The starting design, a 92-residue minibinder, lays two helices against D,D-heptose 1,7-bisphosphate phosphatase from Marinobacter.

Target sequence: MLIILDRDGVINEYDGNYICSADEWHPIPGSVEAVARLCNAGHRIAIATNQSGIARSYFSSDDLDAMHDKLEHLVEAQGGCIDFIAYCPHHPDDHCRCRKPLTGLLDQIRQHFHLASLGGAIMVGDSRKDLEAAHTGGCRAILVRTGNGQDTERHLDARPIPGANVTIYDDLSKFTDALLSAGGW

Starting binder: QASNELLNFREALAFVHRYSERKQEEERERRRAANGGRDDEEDDGRLRRAYREHRRAVFREVREMRAEGPISGRELLAFLERSHAEVLETLQ

Structure prediction before any mutation:
């Protein structure tokens, strides 16, 4: 199946501050290995990430390319791969169609894989924007507690997303364990 | 002799990764030597992007090969060598 991952707080460490270079980008323990395991089980892996640091001039598109090259190298060293990376470079005030919770990144991913819909896909995120994009985009929504995920879980308890069914795991590794161990989840 | 073996999906992806890393480093050193032994960050960025796109294209092909049956290391190497020649043309 298709698995769509947020980057910050799901794959790499994230405390709310901008990550501006490959040297500042650090994987969450177990996350790179989890991506490789998902790939080796036959799943297709895409990334959907908001990167307004480009519009804010905190880092360049070359800096972002270097971060994504580091990520891809680490996954490949584990015998996995990432099939596609979609990112939104815009400021929140640019009124683009791609910045989550809008679904433009999911549309890019769907088009890349030549899919009519994302109904069979899973989206994993750490923030409400991810879960709203997943719900609107027609994916199953997974929340991880890494990154902003604990705060997101608290806010979901207080203000659920109408009509959304969200499953929660401690991290990407625990989601991967659950998906692969059940022979169909 | 390893290239005569049938590879599983993980082994095929790892083979592509090692091949690409070796070829990228060989090309980087060739260009550095042509640049008086000095690094060139802009040229290194072009190399990185070209080899990254090449790996993505080859990984898609490996997924198609897997769907057709066991992956021949010899056939994978032949495909890698042909597609790498296209990368070098792109880098001209």

The binder's first helix rests on target Cys39, Asn40 and the loop at Gly79 and Gly80. Its second presents a row of arginines to an acidic target helix bearing Asp62, Asp65, Asp69, Glu72 and Glu76. All structures and outcomes here come from computation, not from laboratory measurement. Each variant mutates the best binder so far, called the baseline, and is compared with it.

The first variant changes Arg10 to Tyr and Arg52 to Gln. Arg10 lies against target Asn40 and Gly79 and hydrogen-bonds to the Gln78 backbone, while Arg52 forms salt bridges with target Asp65 and Glu72. This variant is predicted to bind far less strongly. It cannot be placed reliably on the target, and either mutation could be responsible.

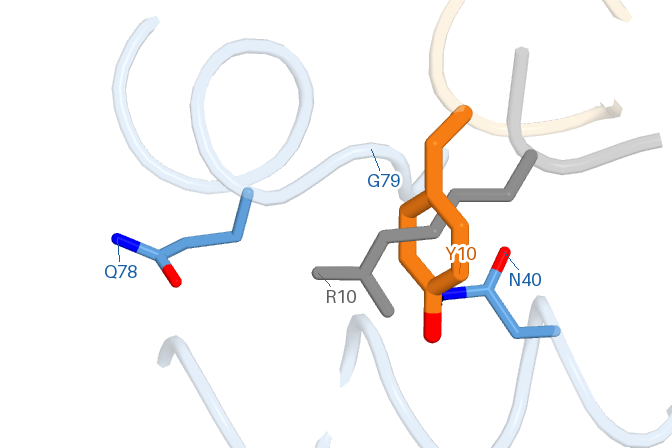
Arg10 to Tyr near target Asn40, Gln78 and Gly79, with the old side chain gray, the new one orange and target residues blue. These views use one predicted model apiece and draw its polar contacts as dashes; the description keeps to bonds found in a majority of the models.

The next combines Leu13 to Ala, Arg52 to Pro and Arg56 to Lys. Leu13 covers target Gly79 and Gly80, and both arginines pair with target Glu72. Calculations indicate that these mutations strongly disfavor complex formation. No dependable arrangement emerges, perhaps because proline disrupts the helix and alanine covers less of the target loop.

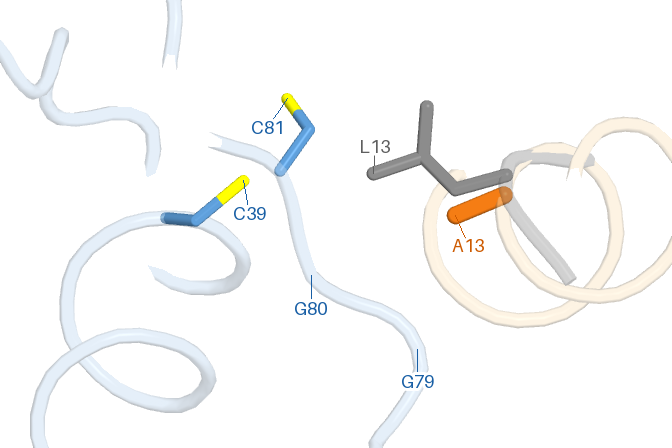
Leu13 to Ala, overlaid on the baseline pose, with target Cys39, Gly79, Gly80 and Cys81.

The binder is next altered by Arg10 to Leu and Arg52 to Gln, replacing the side chains that reach target Gln78 and Glu72, respectively. Its predicted grip is greatly loosened. Its position becomes uncertain, so no new contacts can explain the loss.

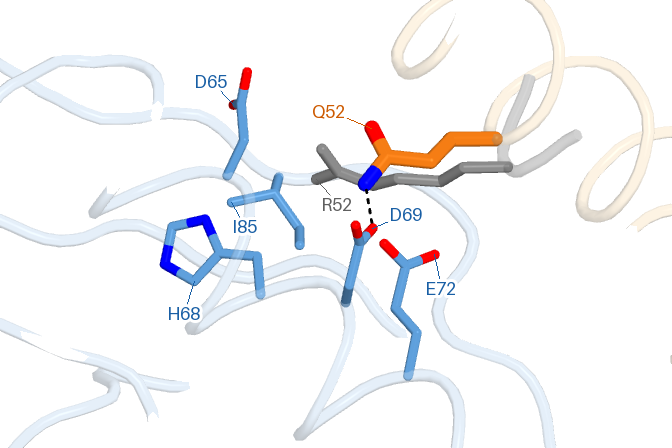
Arg52 to Gln beside target Asp65, Asp69 and Glu72.

Another variant joins Arg10 to Gly, beside target Asn40, with Arg49 to Lys and Arg56 to Leu, whose arginines pair with target Asp62 and Glu72, respectively. When it is modeled, the complex is about as stable as before, and the baseline stays. Gly10 makes a backbone hydrogen bond with target Asn40, Lys49 and Leu56 only graze the target, and Arg52 loses its bridge to target Asp65. None of the three replaced arginines seems indispensable.

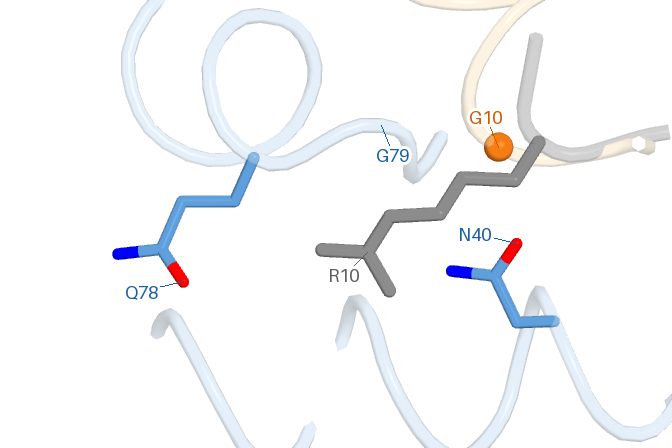
Arg10 to Gly beside target Asn40, Gln78 and Gly79.

Arg48 to Lys is then paired with Arg63 to Ala. Arg48 leans on target Asp69, while Arg63 meets the target at the His43 backbone, Arg44 and Asp83. The variant is expected to bind much more weakly, and it finds no well-defined placement. Alanine cannot supply the hydrogen bond or salt bridge of Arg63, a plausible cost, although the lysine may contribute.

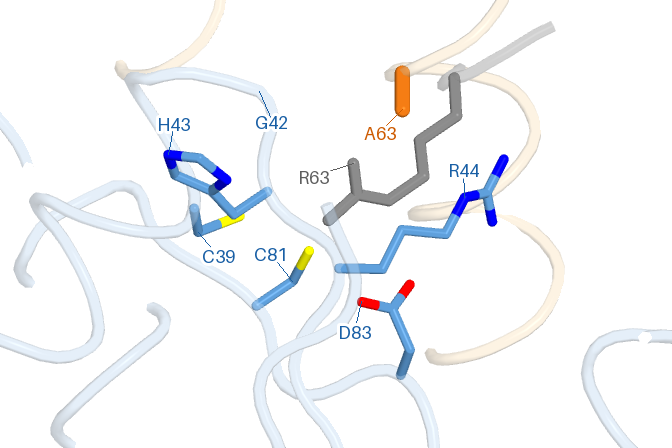
Arg63 to Ala near target His43, Arg44 and Asp83.

Leu13 to Gln, Arg49 to Lys and Arg66 to Leu come together. On the target, Leu13 covers the glycine loop, Arg49 pairs with Asp62, and Arg66 skims Cys39, Asn40 and Gly42. Calculations indicate that the set disfavors association. The binding geometry is unresolved, but polar glutamine may be a poor replacement for leucine against the loop.

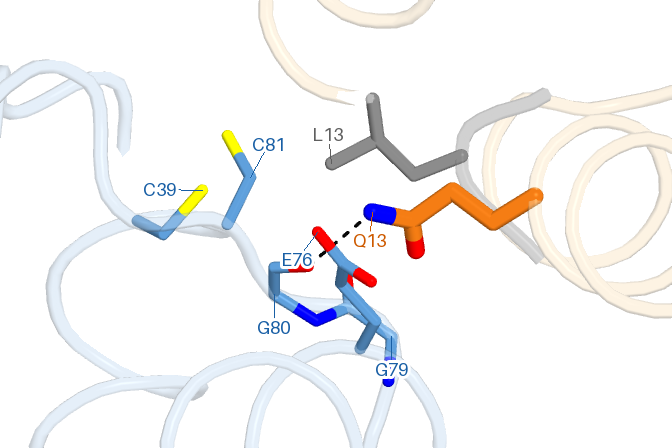
Leu13 to Gln near target Gly79, Gly80 and Cys81.

Arg10 to Lys and Arg52 to Glu again alter the residues at the target's glycine loop and acidic helix. The modeled hold is much weaker, with no trustworthy pose. Glutamate would face target Asp65 and Glu72, so charge repulsion is a likely contributor.

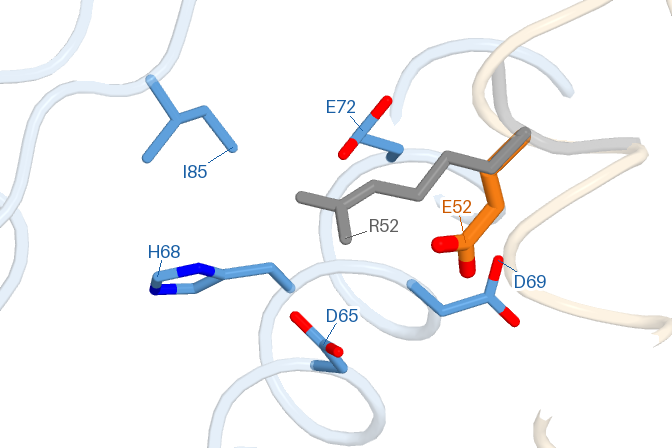
Arg52 to Glu, overlaid on the baseline pose, with target Asp65, Asp69 and Glu72.

The following variant carries Ala14 to Ile and Arg52 to Gln. Ala14 has no consistent target contact, whereas Arg52 bridges target Asp65 and Glu72. When the pair is modeled, the complex is greatly stabilized, and this becomes the baseline. Ile14 settles against target Gly79, and Gln52 hydrogen-bonds to the target's Asp65 backbone and lies along Asp69. Binder His17 gains contact with target Ala77 but loses its hydrogen bond to Glu76. Since Gln52 also appears in two poor variants, added nonpolar packing by Ile14 is the likelier cause.

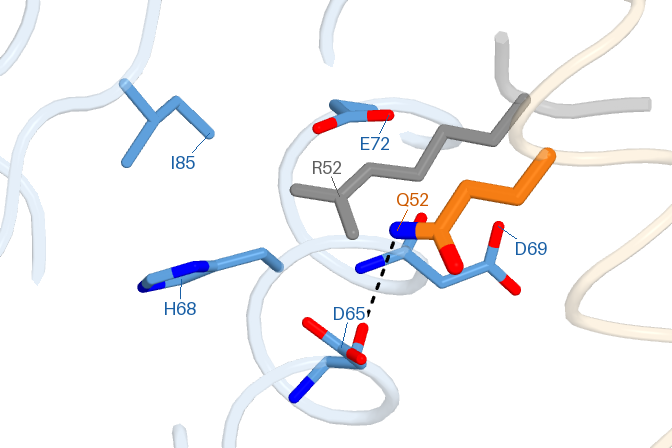
Arg52 to Gln with target Asp65, His68, Asp69 and Glu72.

Arg10 to His, Arg48 to Trp and Phe59 to His follow. On the target, Arg10 touches Asn40, Gln78 and Gly79, Arg48 lies along Asp65, Ala66 and Asp69, and Phe59 covers Glu76 and Cys81. This variant is predicted to bind far less strongly. No reliable complex is obtained, and the loss cannot be assigned to any one site.

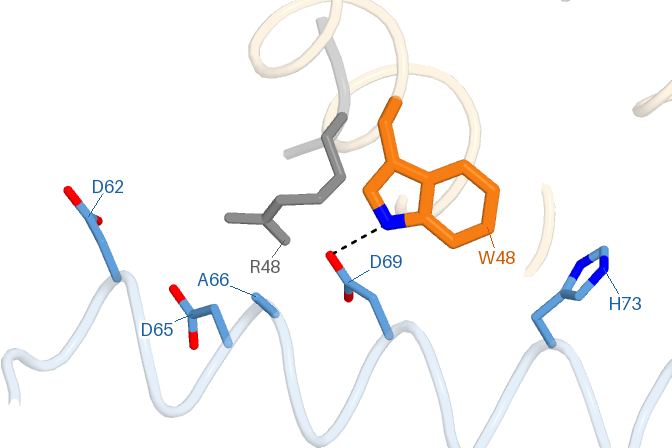
Arg48 to Trp near target Asp65, Ala66 and Asp69.

Glu21 to Val changes a residue that just reaches target His73, and Gln52 to Arg restores the original residue beside target Asp65 and Asp69. Calculations indicate that the pair favors complex formation, and both are carried forward. Arg52 regains its bridges to target Asp65 and Glu72, while Val21 remains peripheral. Binder Phe9 gains contact with target Asn40, and binder His17 again bonds to target Glu76. Removing a negative charge and adding a positive one plausibly suits this acidic surface.

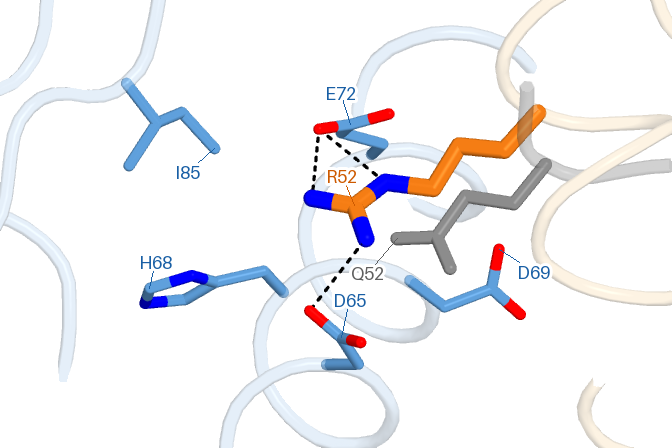
Gln52 to Arg beside target Asp65, Asp69 and Glu72.

The binder is then altered by Arg52 to Phe and Arg56 to Gly, replacing two partners of target Glu72. Its computed grip is sharply loosened. Phe52 still rests on that glutamate but cannot pair with its charge, and Gly56 makes no lasting contact. The lost salt bridges, and perhaps glycine's low helix propensity, may account for this.

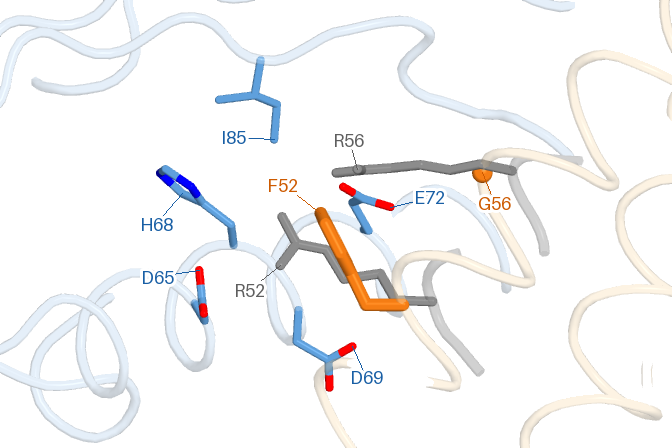
Arg52 to Phe and Arg56 to Gly near target Asp65, Asp69 and Glu72.

Ile14 to Ser and Phe59 to Arg replace nonpolar residues, the first on target Gly79 and the second on target Glu76 and Cys81. In the model, the complex is greatly destabilized. Ser14 scarcely reaches the glycine, and binder His17 leaves target Ala77. Arg59 bridges target Glu72 and Glu76 and bonds to the Ile82 backbone, yet these polar gains apparently cannot repay the lost hydrophobic packing.

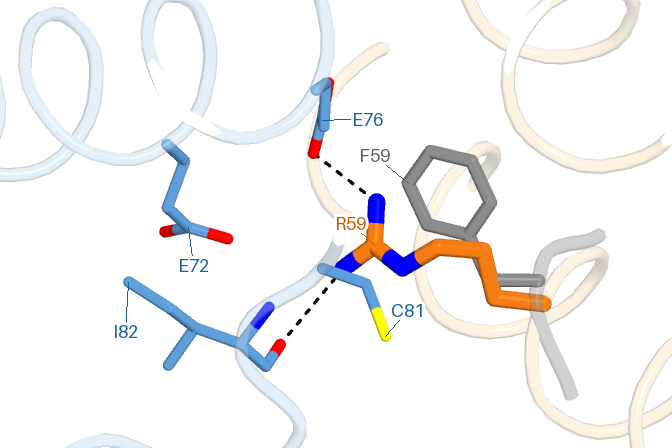
Phe59 to Arg among target Glu72, Glu76, Cys81 and Ile82.

Leu13 to Phe enlarges the residue over target Gly79, Gly80 and Cys81, while Arg52 to Ala shortens the partner of target Asp65 and Glu72. The variant is predicted to bind less strongly. Phe13 covers the same loop, but binder Phe9 loses target Cys39 and Asn40, and binder Arg10 loses its bond to target Gln78. The ring may displace its neighbors, and Ala52 forms no salt bridges.

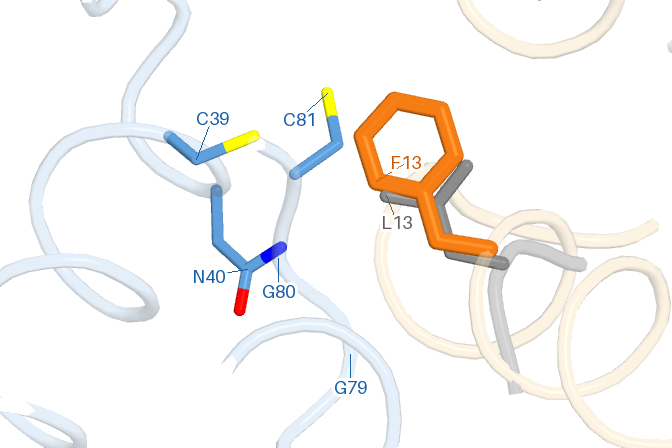
Leu13 to Phe near target Cys39, Asn40, Gly79, Gly80 and Cys81.

His17 to Arg accompanies Phe59 to Arg. Both original rings touch target Glu76, with His17 also meeting target His73 and Ala77. Calculations indicate that the pair strongly disfavors binding, leaving no credible placement. Both variants containing Arg59 fare badly, suggesting that charge is no substitute for the ring, though neither isolates it.

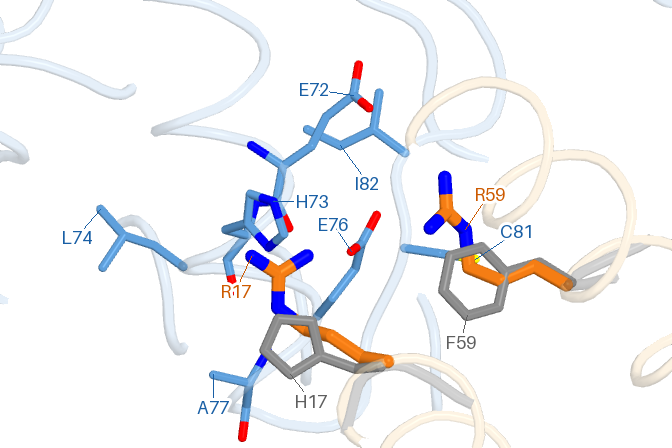
His17 to Arg and Phe59 to Arg, overlaid on the baseline pose, with target His73, Glu76, Ala77 and Cys81.

Ile14 to Phe, Val21 to Thr and Phe59 to Tyr alter the residues at target Gly79, near His73, and over Glu76 and Cys81, respectively. The predicted hold is loosened. Phe14 reaches target Gln78 as well as Gly79, Thr21 stays marginal, and Tyr59 adds a hydrogen bond to target Glu76. However, binder Leu13 and His17 lose target Cys81 and Ala77, respectively, so the larger side chains may disturb the surrounding fit.

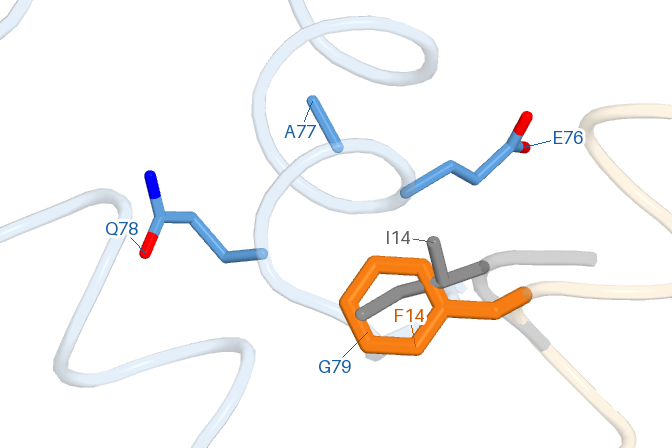
Ile14 to Phe beside target Ala77, Gln78 and Gly79.

Leu13 to Ile, over the target's glycine loop, is combined with Arg49 to His and Arg56 to Asn, which replace partners of target Asp62 and Glu72. When these are modeled, the complex is stabilized, and all three are kept. Ile13 extends its packing to target Glu76, His49 hydrogen-bonds to target Asp65, and Asn56 makes only glancing contact. Binder Arg48 now bridges target Asp62 and Asp65, binder His17 shifts its hydrogen bond from target Glu76 to His73, and binder Arg10 leaves target Asn40. Closer loop packing and rearranged charge pairs may both contribute.

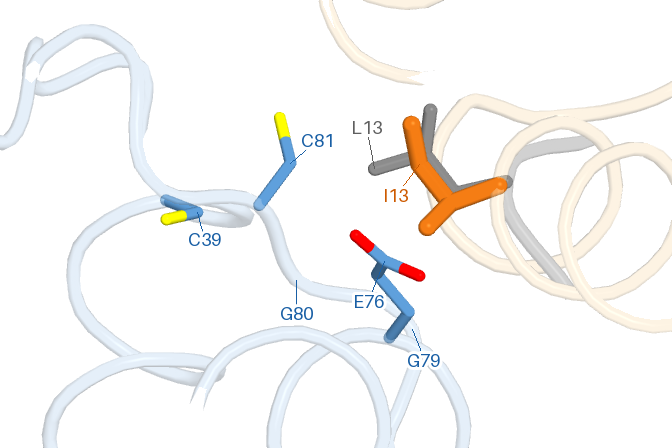
Leu13 to Ile with target Glu76, Gly79, Gly80 and Cys81.

This last variant is the best overall and is predicted to bind far more strongly than the start, with a confidently modeled interface. It carries Leu13 to Ile, Ala14 to Ile, Glu21 to Val, Arg49 to His and Arg56 to Asn.

Final binder: QASNELLNFREAIIFVHRYSVRKQEEERERRRAANGGRDDEEDDGRLRHAYREHRNAVFREVREMRAEGPISGRELLAFLERSHAEVLETLQ

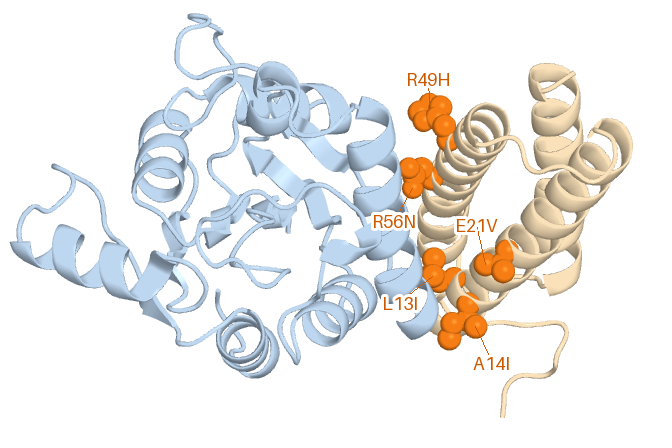
The final complex, with the target pale blue, the binder pale orange and side chains that differ from the start as orange spheres.

The predictions favor a binder that covers the target's glycine loop and its surroundings with medium-sized aliphatic residues at positions 13 and 14, flanked by the rings of Phe9, His17 and Phe59. They favor arginines at binder positions 48, 52 and 55 along the acidic helix, and at 63 beside target Asp83, whereas positions 49 and 56 can do without a charge. Because the mutations always come in groups, these preferences are inferences. The changes to avoid appear to be small, polar or aromatic residues at 13 and 14, polar or charged replacements for Phe59, and acidic or nonpolar residues, including proline, at 52.